A minibinder at the surface of a PadR regulator

We start with an 80-residue minibinder that lays two helices against a PadR N-terminal domain-containing transcription regulator from Gemmatimonadota.

Here is the target: MPRSLGVTSLRILGAIRDGVAYGLDIVAHTGMPSGTVYPTLGRLKRSGLVRAHWEDQRVAEREGRPRRRYYELTPDGSAALSEGVARFRSLAADLAPETGSR

And here is the starting binder: MSAIEKLKAFRKDLEQAIKALPDMAGDELEALSEEIAEQMKELVSPKFVESRGDPKSPEGVRATFEDYIREVDKEIAKLA

Helix 2 supplies most of the interface, setting D27, E28 and E30 against the target's basic K45, R67 and R69, and A31 against its Y38, W54 and R69. Helix 1 meets the target from S34 to P39. Every structure and outcome you will hear about is computed, and none is measured.

Trial 1. In comparison to the starting design, the binder carrying D27Y shows a large predicted loss of affinity. D27 hydrogen-bonds to the target's W54 and forms a salt bridge with its R69. With tyrosine, the binder cannot be placed reliably, perhaps because that charge pair is gone.

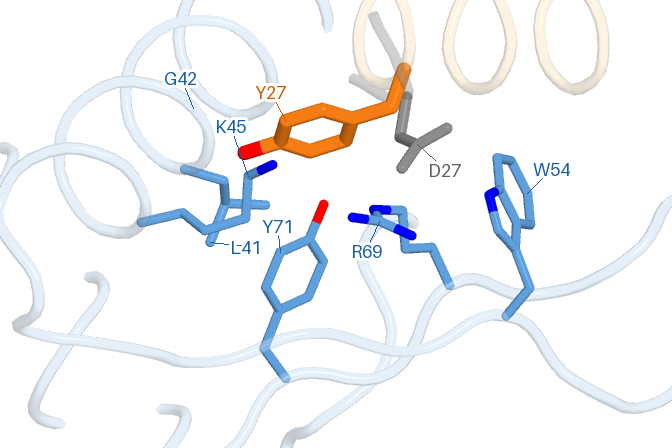
D27Y near target K45, W54 and R69, with the old side chain gray, the new one orange and target residues blue. Each close-up shows one of several predicted models, with close polar atoms joined by dashes; only those that persist from model to model count as bonds in the text.

Trial 2. With D13R and L32I, this binder is predicted to grip about as well as the start, which we keep. The pose changes: R13 gives up the aspartate's hydrogen bonds to target S34 and G35, while residue 32 trades target Y38 for G35. The contacts don't explain why this comes out even.

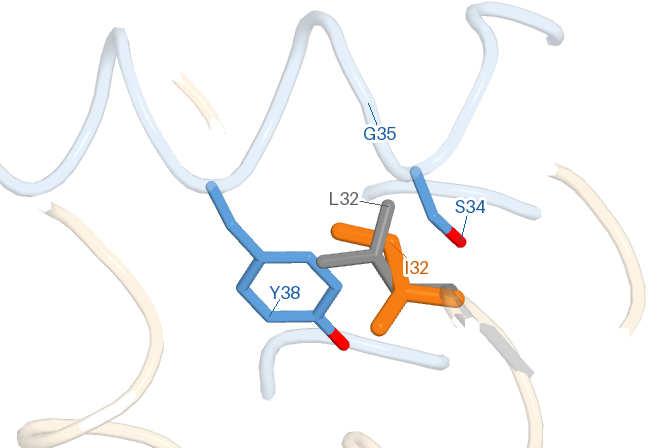
L32I beside target S34, G35 and Y38.

Trial 3. The L32W variant is predicted to perform better than the start and becomes the current lead. Like leucine, tryptophan rests on target S34 and Y38, but it also reaches G35 and hydrogen-bonds to S34. That apparently outweighs some packing lost elsewhere.

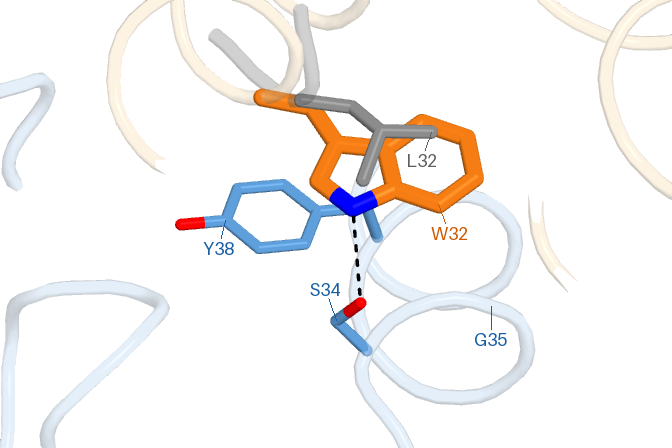
L32W beside target S34, G35 and Y38.

Trial 4. Relative to the current lead, W32I and I36H make the modelled interaction much stronger, so both carry forward. Residue 32 now touches only target Y38. I36 merely grazed target S34, whereas H36 lies against target L24, and binder D13 recovers its packing with S34. The smaller residue 32 may let its neighbours settle, but we can't divide the credit.

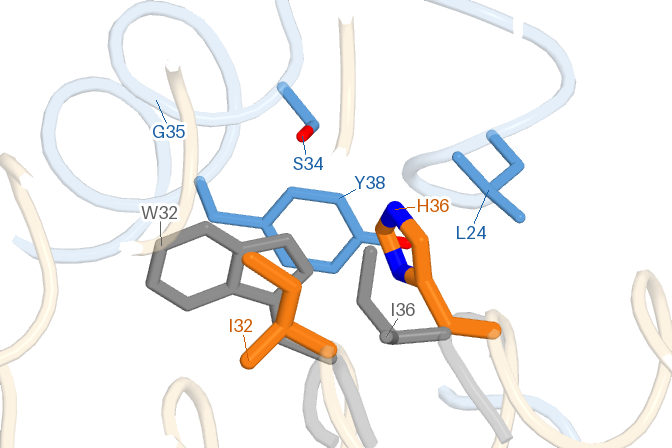
W32I and I36H among target L24, S34, G35 and Y38.

Trial 5. The binder carrying D13Y, A25S and E34A shows a steep drop in predicted affinity from the current lead. Y13 leans on target V27 and P33 but lacks the aspartate's hydrogen bonds to S34. Residue 25 stays off the interface and residue 34 still meets target P66, so I suspect D13Y, though it isn't isolated.

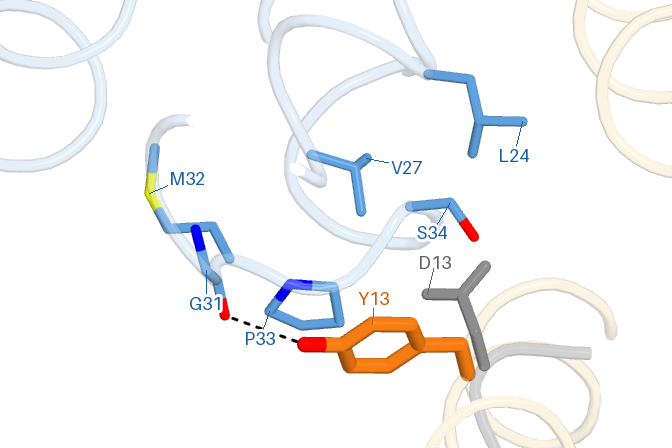
D13Y near target V27, P33 and S34.

Trial 6. With A17Q, E35W and Q39Y, the computed grip is far worse, and no dependable pose emerges. A17 and Q39 only brush the target, but E35 hydrogen-bonds to its Y38 and the backbone of its R69. Three larger side chains may crowd the interface and disrupt those bonds.

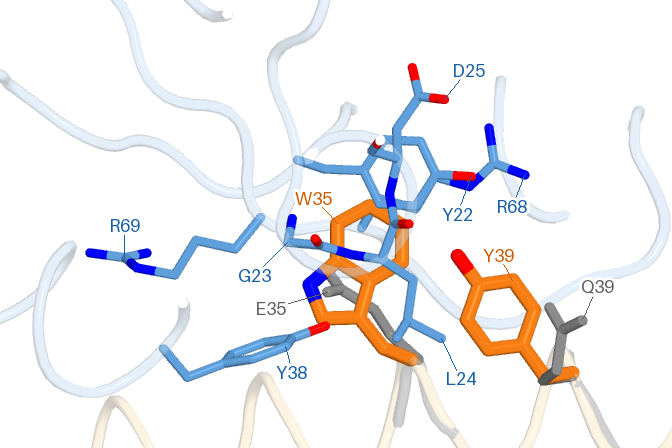
E35W and Q39Y near target Y22, L24, Y38 and R69.

Trial 7. The D27Q variant is predicted to perform far worse than the current lead. Its placement is uncertain, but notice that glutamine, although polar, cannot replace the salt bridge to target R69. Together with the tyrosine result, this suggests that the charge matters.

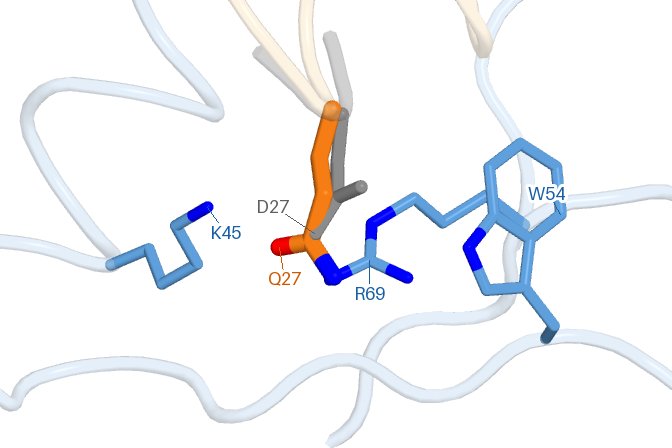
D27Q near target K45, W54 and R69.

Trial 8. Relative to the current lead, D27W and E38Q make the predicted interaction weaker. The binder shifts, and residue 27 leaves target W54 and R69 for L41, G42, K45 and Y71. Q38 swaps a salt bridge with target R68 for a hydrogen bond to the R67 backbone. New salt bridges elsewhere may soften the loss.

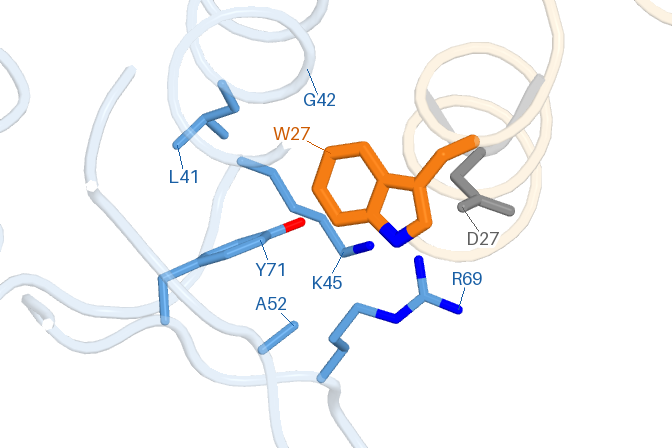
D27W among target L41, G42, K45 and Y71.

Trial 9. The binder carrying E30K and E34A shows a large loss of computed affinity. The glutamates rested on target W54 and P66, and the variant finds no convincing position. A lysine near target R67 could be repelled, although the two mutations aren't separated here.

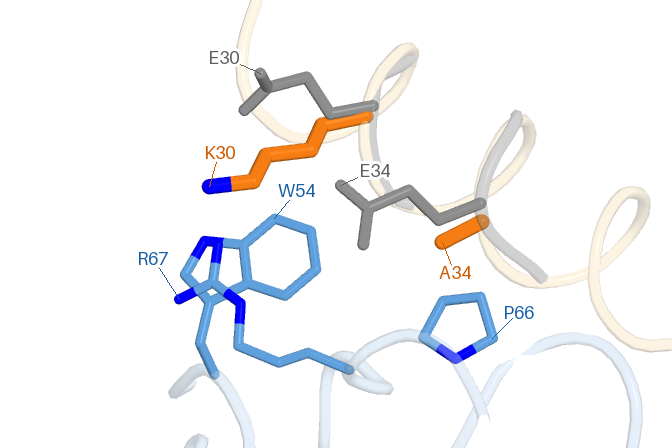
E30K and E34A near target W54, P66 and R67.

Trial 10. With Q16S and V44A, this binder is expected to grip better, and it becomes the current lead. Where glutamine touched target P33, the short serine hydrogen-bonds to the backbone of target G35. Binder H36 also gains contacts with target S34 and Y38. Residue 44 has no lasting contact before or after, making serine the likelier, though unproven, contributor.

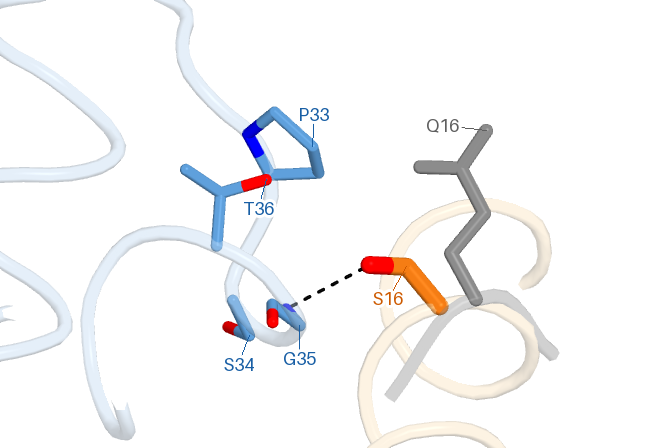
Q16S beside target P33, S34, G35 and T36.

Trial 11. The variant with A17S, E30W and K41L is predicted to perform worse than the current lead. Residues 17 and 41 still only skim the target. W30 keeps the contact with target W54 but forfeits the salt bridge to R67, a plausible cost.

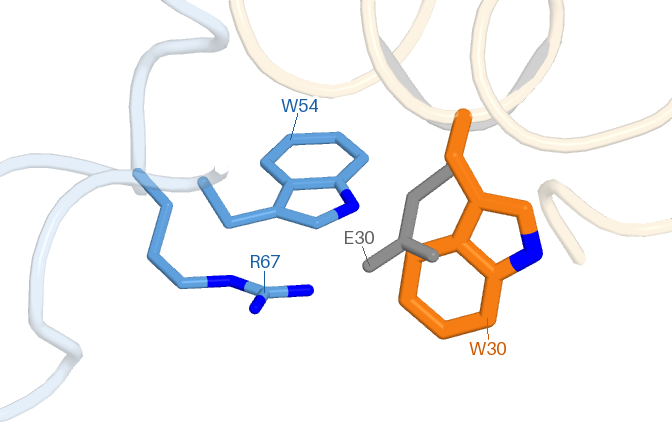
E30W beside target W54 and R67.

Trial 12. E38Y makes the modelled interaction neither stronger nor weaker, so the current lead stays. Both side chains lie along target R65 and P66, suggesting that this loop accepts a ring about as readily as an acid.

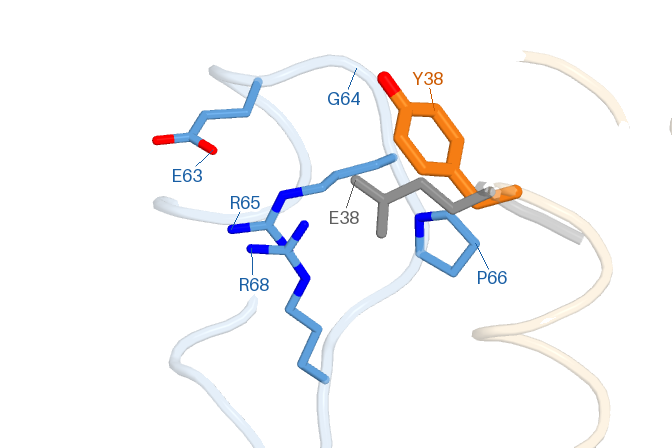
E38Y along target R65, P66 and R68.

Trial 13. The binder carrying E28Q and E38K shows a sharp fall in predicted affinity, with no trustworthy pose. One mutation removes the charge that paired with target K45, and the other puts a positive charge near target R65. Either could sit badly on so basic a surface.

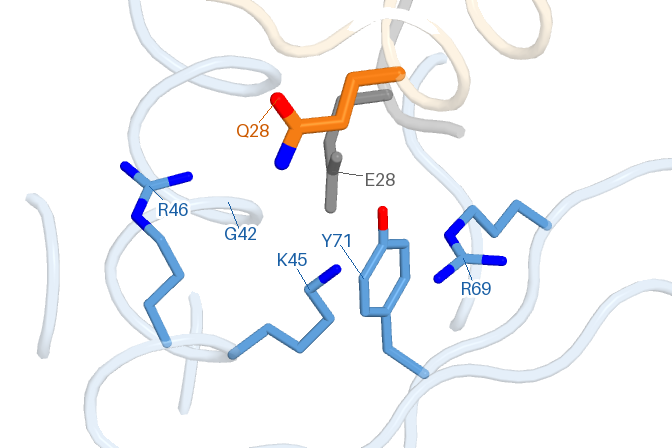
E28Q near target G42, K45 and R69.

Trial 14. With A20E and A31E, the predicted grip is far worse, and the binder's position is unresolved. A20 fits against target G35 and P39, and A31 against target W54 and R69. These spots probably lack room for glutamate, however attractive its charge might seem.

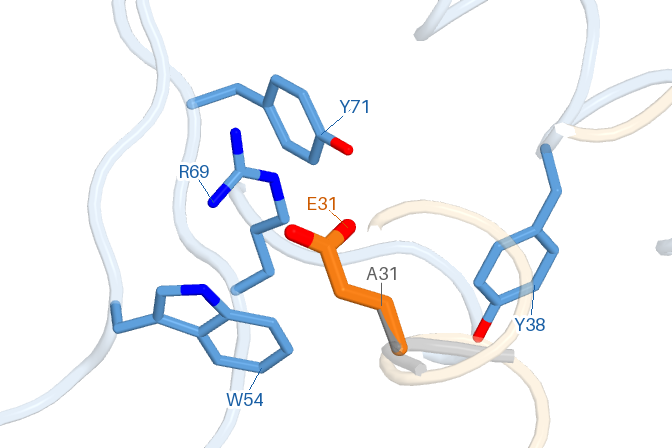
A31E among target Y38, W54 and R69.

Trial 15. The variant with A31G and E35Q is computed to perform far worse than the current lead, and it can't be placed with confidence. Glycine removes the methyl group facing target W54 and R69 and may loosen the helix. Glutamine may upset residue 35's hydrogen bonds to target Y38 and R69.

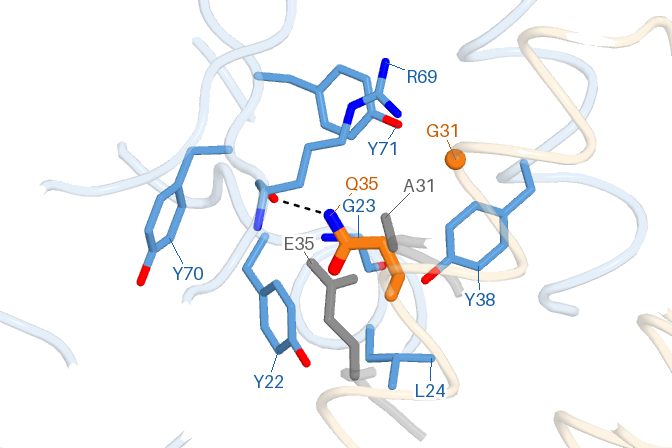
A31G and E35Q near target Y22, Y38 and R69.

Trial 16. Relative to the current lead, E35F and K41R make the predicted interaction much weaker. F35 nestles against target L24, V27 and Y38, among others, but cannot make glutamate's hydrogen bonds. Residue 41 loses only a glancing touch with target G64. The likely reading is that hydrophobic packing can't replace those bonds.

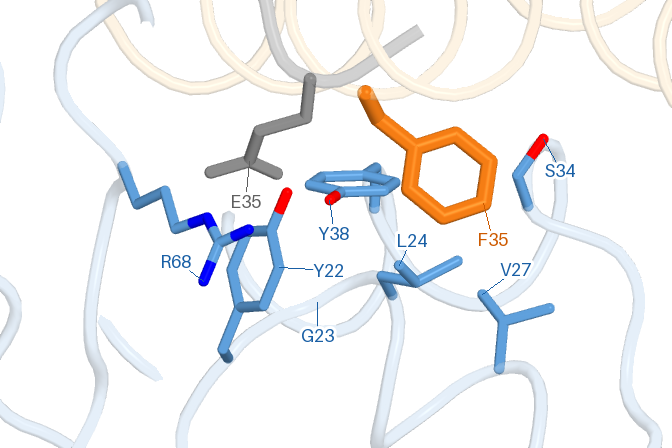
E35F among target L24, V27, S34 and Y38.

Trial 17. The binder carrying I32E, E34A and A80Q shows a predicted gain in affinity, and all three are kept. Residues 32 and 34 still touch target Y38 and P66, respectively, and residue 80 stays off the interface. Binder E28 gains a hydrogen bond to target Y71, while E30 loses its salt bridge to target R67. These exchanges don't clearly explain the gain.

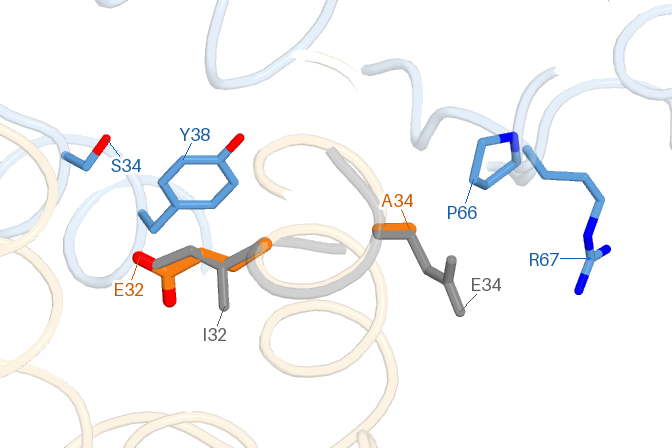
I32E and E34A near target Y38 and P66.

That gives us the best design overall, predicted to bind far better than the start. It carries Q16S, L32E, E34A, I36H, V44A and A80Q.

Here is its sequence: MSAIEKLKAFRKDLESAIKALPDMAGDELEAESAEHAEQMKELASPKFVESRGDPKSPEGVRATFEDYIREVDKEIAKLQ

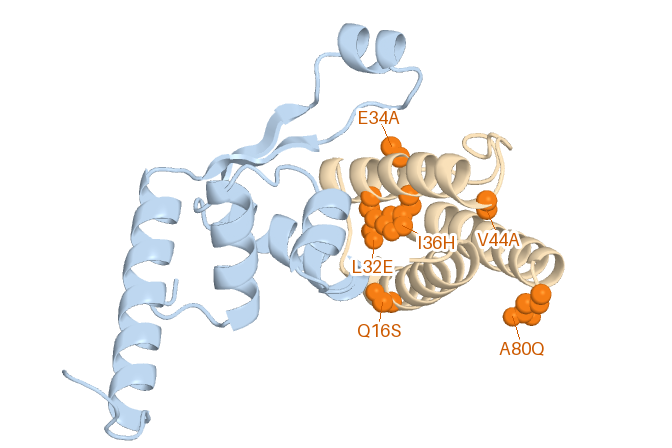
The final complex, with the target pale blue, the binder pale orange and side chains that differ from the start as orange spheres.

So what does this target want? The predictions favor precisely placed acids on helix 2: D27 paired with target R69, E28 with target K45 and R69, and E35 hydrogen-bonded to target Y38 and the R69 backbone. They favor short polar residues, D13 and S16, facing target S34 and G35, alanines at binder positions 20 and 31, and H36 against target L24, S34 and Y38. Much of this is inferred from mutations made together.

Binder position 32 accommodates varied side chains, and 38 accepts tyrosine. The predictions argue against neutral replacements for the key acids, lysines near the target's arginine-rich loop, and bulk where an alanine or a short hydrogen-bonding residue already fits.